# Editing a minibinder against a Sphingomonas SH3 domain-containing protein

Starting design: MVRKRRMSRRRREGLAAGDPDLRRRAVARVKSLIERFDTDLPNFKSDEEIIAFLLKDNVSVAA

Target: MKALFALTAAMLAALPASASAAGPIGGQFEMFDVAVQGNRVIGRYLEEQGTGPGRRCSFTFAGTLRPDGHAAVTAHGIGSPPLSGTLSLRNDELTLSLPQVNRVGGCSVPQGEPMSGTRTLTSPWIGLAQVTVPRARFRAAPTAKPSPRYVVQGDLVGILRHTGGAMLVEYASGEGRPIRGWIGTGEARSVAP

The two are predicted to dock like this:
Amino acid sequence: MKALFALTAAMLAALPASASAAGPIGGQFEMFDVAVQGNRVIGRYLEEQGTGPGRRCSFTFAGTLRPDGHAAVTAHGIGSPPLSGTLSLRNDELTLSLPQVNRVGGCSVPQGEPMSGTRTLTSPWIGLAQVTVPRARFRAAPTAKPSPRYVVQGDLVGILRHTGGAMLVEYASGEGRPIRGWIGTGEARSVAP
Amino acid sequence: MVRKRRMSRRRREGLAAGDPDLRRRAVARVKSLIERFDTDLPNFKSDEEIIAFLLKDNVSVAA
């Protein structure tokens, strides 16, 4: 009886931890933000290149990772139909081949050049969301009072988990340590798979 | 692991060449970060100091 209970508990505890350690992990790879949940990957690319119309290259992409870390992806950006591409997601390096990327408004990537990034943040994001309110103040817990720290409309956050009408998010500015906090699920729009 | 997020070559070149919209956006993002978070960033005395800081370390501050 005790051995059966101990085996069951050990199996449950080991299975989640082992599965998490074996798969790719989200985070940031230079201009890419990436979330992984199971074998599903979601990403956002953002590059600003200067002034004038079309000087901001931004798109999202999603796909299903194979065990070798490759995925066929579909990308979405302003002014473009859905685009097909391939992703290679390694522990420290991301490569995206998106042959028709220049159909996205503001994108001007040299023909045939793969887009790549070296990891700059490791974080177990399971989703991405873009803030839709002027200020989304962080809370220490789902129902706690708002703190002085906040993200603003247009900011992208990594989603760590959901609880009711709140989600634990992480904002990484690229300078200093990332900041985690709870925001309302209505304060940001999740990036669709 | 956390490292500074590097900017793209095209963004760095535009910022260094004095592209006014890109410089204004970059300055606004740094000032917004300082207001919203407890950072270890210097007390910048001018927008030019902010731009020099970004270019010196090839740093991309998140949008």

The starting design is a 63-residue minibinder, modelled against an SH3 domain-containing protein from Sphingomonas. Its opening loop runs along the target's Thr120 to Thr122, and binder Arg5 reaches target Asp33. Its first two helices bring arginines to target Glu47, Glu48 and Asp155, while binder Phe37 and the tail settle around target Tyr171 and Ser173.

Every structure and binding outcome here comes from computer prediction, not measurement. Each design is compared with the working design, the best so far.

## R3K+F37I

Problem: Would R3K+F37I change predicted binding?

Solution: Yes, it weakens, and the pose becomes uncertain. In the binder's loops, Arg3 has a backbone hydrogen bond with target Thr120, and Phe37 rests against target Arg149, Tyr171 and Ile179. Isoleucine may fill that site less well than a flat ring, but either edit could be responsible.

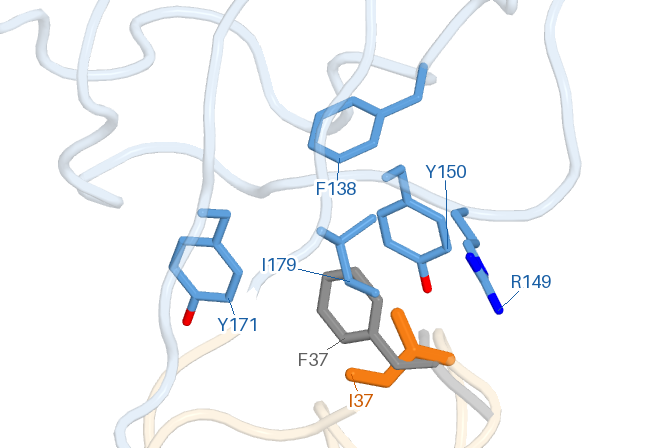
F37I overlaid on the earlier pose near target Arg149, Tyr171 and Ile179, with the old side chain gray, the new one orange and target residues blue. Only one of the repeated predictions is pictured each time, with dashes for its possible hydrogen bonds; the text follows the consensus of the predictions, so the two can differ.

## R3N+R36L

Problem: Is predicted binding stronger or weaker with R3N+R36L?

Solution: Much weaker, with no reliable pose. Binder Arg36, in the second helix, forms a salt bridge with target Asp155 and a hydrogen bond to the backbone of target Tyr150. Leucine's side chain can make neither, though shortening binder Arg3 may also contribute.

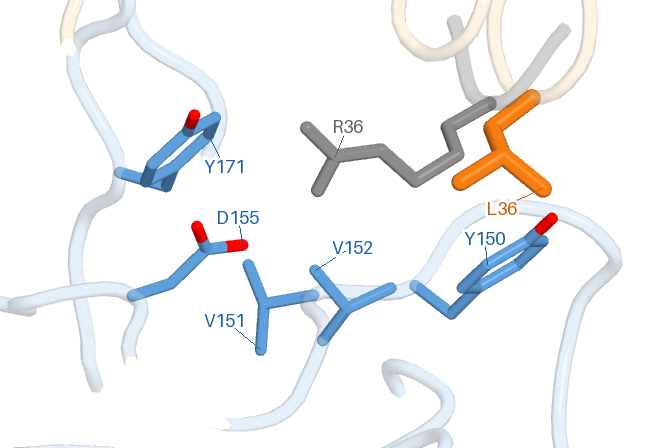
R36L overlaid on the earlier pose near target Tyr150, Val152 and Asp155.

## V59T

Problem: Could you tell me whether V59T improves predicted affinity?

Solution: No, it holds about steady. Val59, in the binder's tail, only grazes target Gly174 and Glu175, and threonine finds no lasting partner. The pose shifts, trading contacts elsewhere, and the edit is not kept.

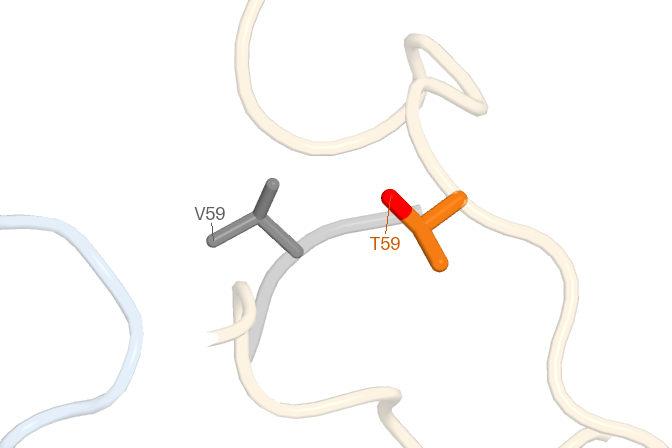
V59T, with the old binder overlaid on the new pose and no target residue close enough to draw.

## A62G

Problem: Would A62G alter how the binder is predicted to hold the target?

Solution: Yes, it binds much more strongly. Ala62, in the binder's tail, packs against target Ser173 and shares a backbone hydrogen bond with it. Glycine keeps only the bond. Its flexibility may let the tail settle more comfortably, though the contacts hardly explain so large a gain. This becomes the working design.

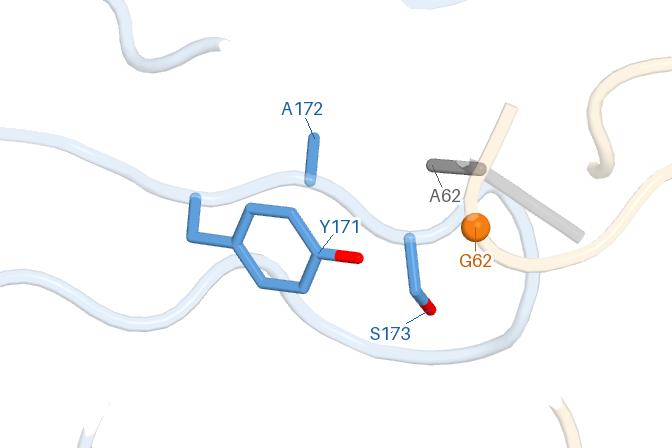
A62G beside target Tyr171, Ala172 and Ser173.

## K4R+S8K

Problem: Which word fits predicted binding with K4R+S8K, stronger or weaker?

Solution: Weaker, by a wide margin, and the pose is unreliable. In the binder's opening loop, Lys4 pairs with target Glu175, while Ser8 sits against target Met31 and hydrogen-bonds to target Glu47. A long lysine might crowd the serine's place, but this design cannot separate the edits.

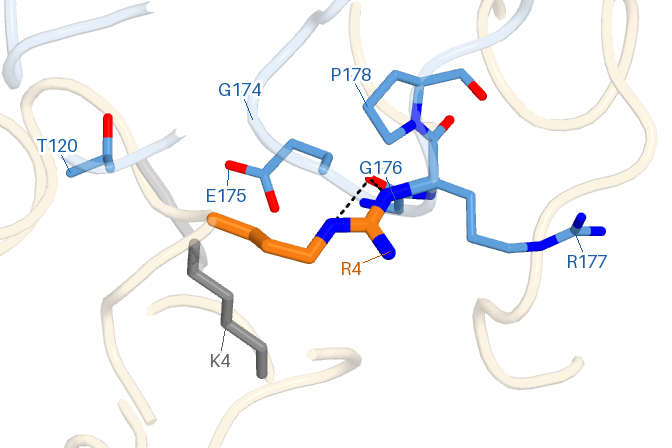
K4R near target Thr120, Gly174 and Glu175.

## R10E+A63K

Problem: Does R10E+A63K raise the expected affinity?

Solution: No, it drops sharply. Arg10, in the binder's first helix, hydrogen-bonds to target Ser108 and lies against target Gln49. Glutamate keeps only the Gln49 contact and brings negative charge near target Glu47. At the binder's tip, Ala63 brushes target Arg44, Leu46 and Ser173, whereas lysine makes no stable contact. The pose shifts and binder Met1 loses its hold. Either edit may contribute.

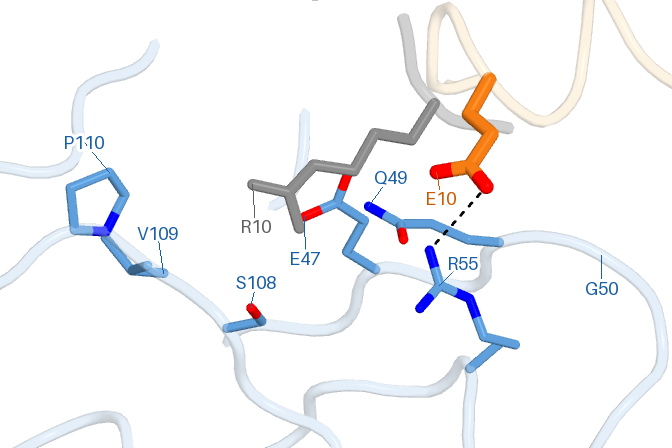
R10E near target Glu47, Gln49 and Ser108.

## R11Y

Problem: Would R11Y make a difference to modelled binding?

Solution: Yes, it weakens. Arg11, in the binder's first helix, forms a salt bridge with target Glu48, and tyrosine merely leans on that residue. Binder Arg5 also loses hydrogen bonds to the backbone of target Glu30 and Phe32, so the bulky ring may disturb the neighbouring loop.

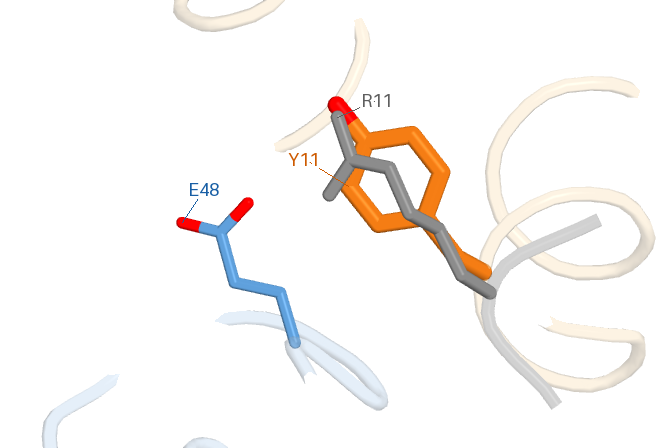
R11Y beside target Glu48.

## K4R

Problem: With K4R alone, is predicted binding stronger or weaker?

Solution: Weaker. Arginine preserves the binder lysine's packing and salt bridge with target Glu175, so the local contacts do not explain the loss. The drop is smaller than with K4R+S8K, suggesting that S8K adds harm in that pair.

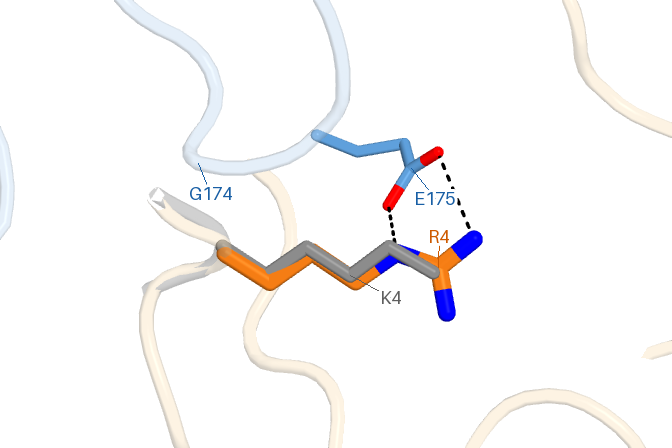
K4R beside target Gly174 and Glu175.

## L22I

Problem: Can you say whether L22I improves predicted affinity?

Solution: No, it stays about level. Leu22, in the binder's second helix, lies against target Gly50, while isoleucine meets target Gln49 and Arg55 instead. Binder Asp21 gains hydrogen bonds as binder Arg5 and Arg10 lose some, perhaps an even trade. The working design keeps leucine.

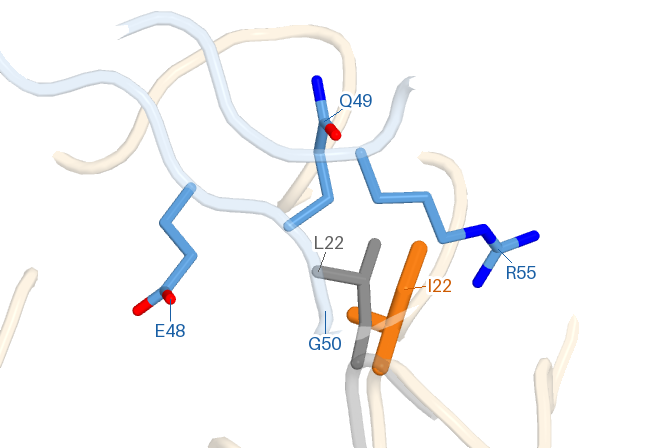
L22I near target Gln49, Gly50 and Arg55.

## S60G

Problem: Would S60G leave predicted binding any different?

Solution: Yes, far weaker. Ser60, in the binder's tail, only skims target Ser173 and Gly174, and glycine still skims Ser173. So little change does not account for the result. Extra freedom here may unsettle the tail, even though glycine helps two positions later.

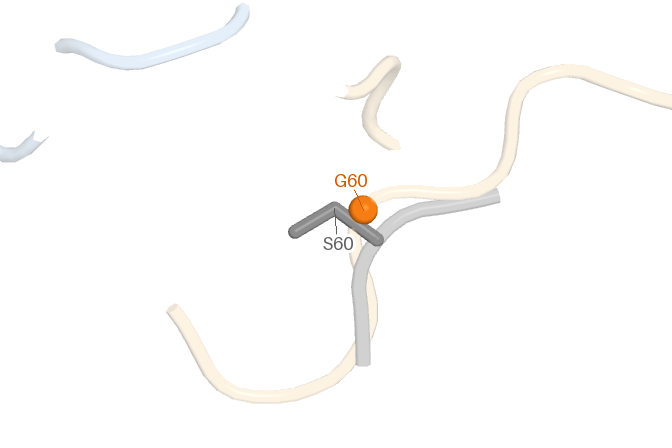
S60G, with no target residue close enough to draw.

## M1N

Problem: Stronger or weaker: how is the M1N design predicted to bind?

Solution: Much weaker. Binder Met1 packs against target Arg119 and Thr120 and shares a backbone hydrogen bond with target Thr122. The shorter, polar asparagine makes only glancing contact, and binder Val2 loses its packing on target Leu121. Methionine's long nonpolar side chain probably helps hold this end against the target's strand.

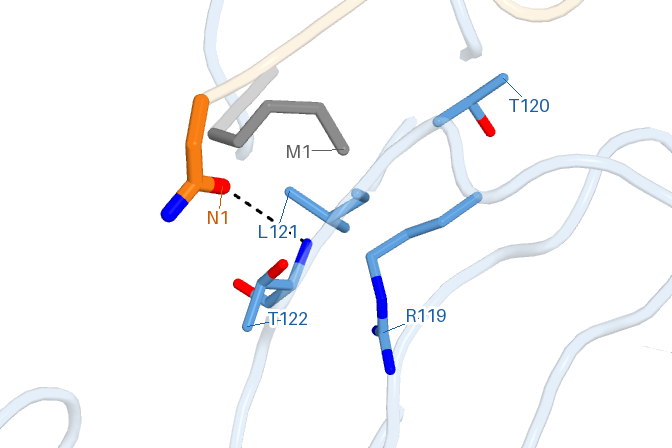
M1N beside target Arg119, Thr120, Leu121 and Thr122.

## R10Q+F37Y

Problem: Does R10Q+F37Y improve the computed affinity?

Solution: No, it falls steeply, leaving no dependable pose. Glutamine removes the charge and some of the reach of binder Arg10, which bonds to target Ser108. Tyrosine adds a hydroxyl where binder Phe37 meets target Arg149, Tyr171 and Ile179. Either could be costly, and neither is tested alone.

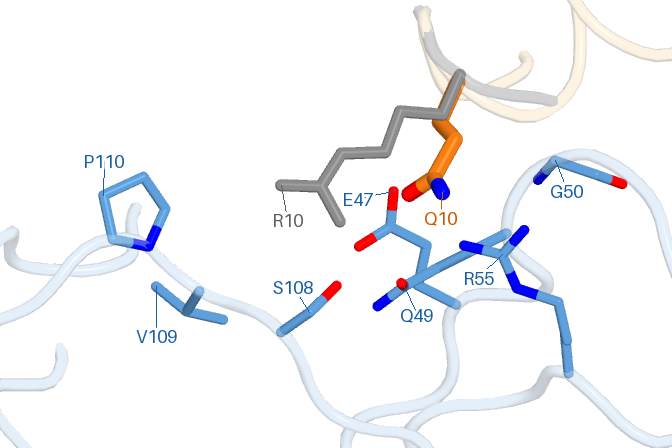
R10Q overlaid on the earlier pose near target Glu47, Gln49 and Ser108.

## R6K

Problem: Would R6K affect predicted binding?

Solution: Yes, it strengthens. Arg6, in the binder's opening loop, has no consistent target partner, and lysine just brushes target Glu30. The contacts offer little explanation, especially as binder Arg11 loses its salt bridge to target Glu48. That bridge appears dispensable. R6K joins A62G in the working design.

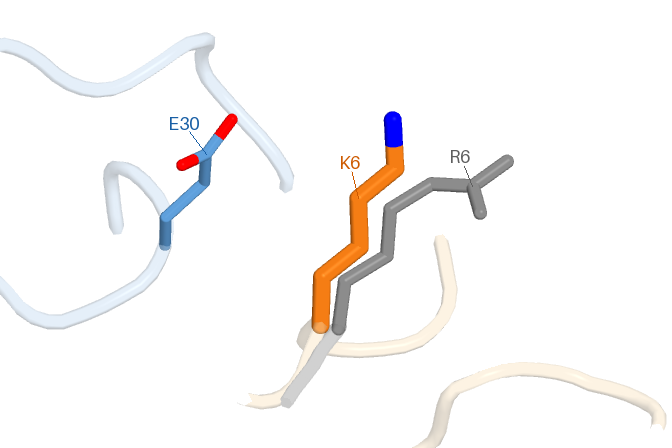
R6K beside target Glu30.

## S8K+F53Y

Problem: Is the S8K+F53Y design expected to bind more strongly or more weakly?

Solution: Far more weakly, with no trustworthy pose. Lysine again displaces the small binder Ser8 from beside target Met31 and Glu47. Phe53, in the binder's third helix, rests on target Glu175, and tyrosine adds a hydroxyl to its ring. Both designs containing S8K fare badly, which casts suspicion on it without clearing F53Y.

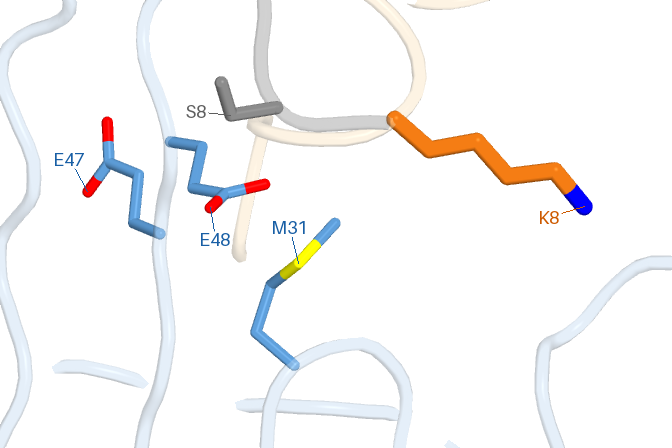
S8K near target Met31, Glu47 and Glu48.

## R11S+G14A

Problem: Could you tell me whether R11S+G14A improves modelled affinity?

Solution: Yes, it improves. In the binder's first helix, Arg11 now hardly reaches target Glu48, whereas serine hydrogen-bonds to that residue's backbone. Binder Gly14 has no regular contact, while alanine packs against target Gln49 and generally favors a helix. Small side chains may let this helix sit snugly, although the credit cannot be divided. Both edits enter the working design.

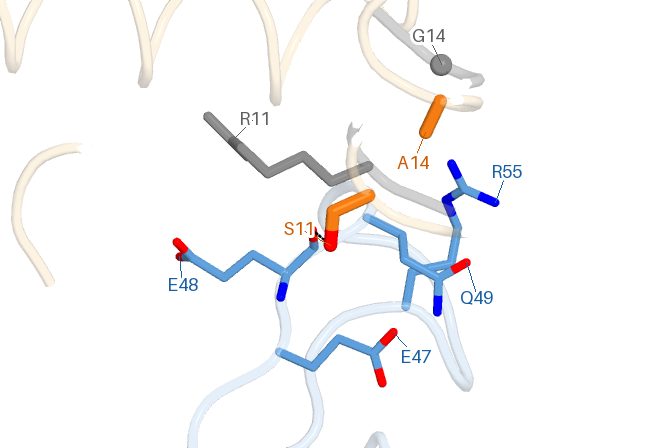
R11S+G14A near target Glu47, Glu48, Gln49 and Arg55.

## K4A

Problem: Would K4A change the predicted strength of binding?

Solution: Yes, it weakens greatly, and the pose becomes uncertain. Binder Lys4 by now only grazes target Thr120, Gly174 and Glu175, so its contacts do not explain the size of the loss. Its charge may still matter near Glu175, but arginine also does worse here, so charge alone seems insufficient.

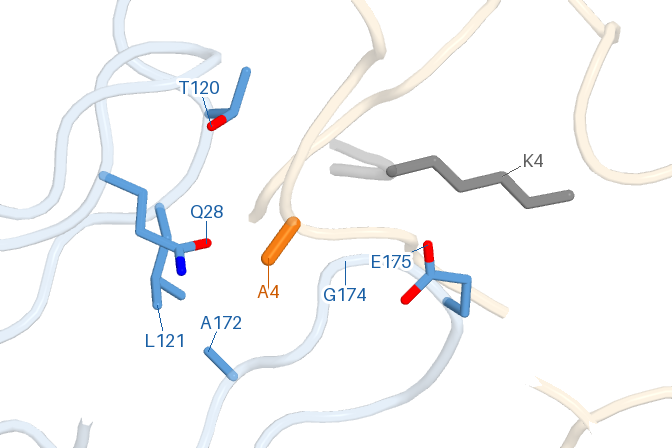
K4A near target Thr120, Gly174 and Glu175.

## What this target wants from a binder

The best design carries R6K+R11S+G14A+A62G. It has a confidently modelled interface and is predicted to bind far better than the starting design.

Final design: MVRKRKMSRRSREALAAGDPDLRRRAVARVKSLIERFDTDLPNFKSDEEIIAFLLKDNVSVGA

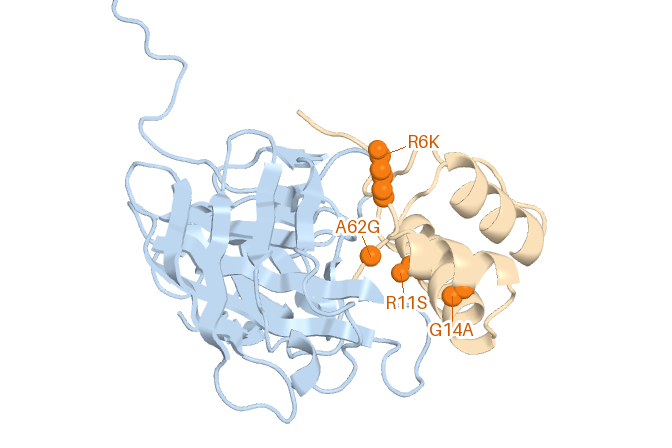
The final complex, with the target pale blue, the binder pale orange and side chains that differ from the start as orange spheres.

The predictions favor a binder whose opening residues lie along target Thr120 to Thr122, with methionine at binder position 1 and lysine at 4 and 6. They favor a small serine and alanine together at binder positions 11 and 14, against target Glu48 and Gln49, and glycine at 62, bonded through its backbone to target Ser173.

Arginines serve the target's acidic residues in the final model: binder Arg5 meets Asp33, Arg10 meets Glu47, Arg25 and Arg29 meet Glu48, and Arg36 meets Asp155. Binder Ser8 adds a hydrogen bond to target Glu47, and binder Phe37 lays its ring against target Arg149, Tyr171 and Ile179. These look worth keeping, though none is edited on its own.

In the binder, the predictions argue against asparagine at position 1, arginine or alanine at 4, tyrosine at 11 and glycine at 60. Paired edits also suggest caution with a long side chain at 8, loss of positive charge at 10 or 36, and replacements at 3 or 37. Similar residues are tolerated at 22 and 59, but light contact alone does not make a position safe to edit.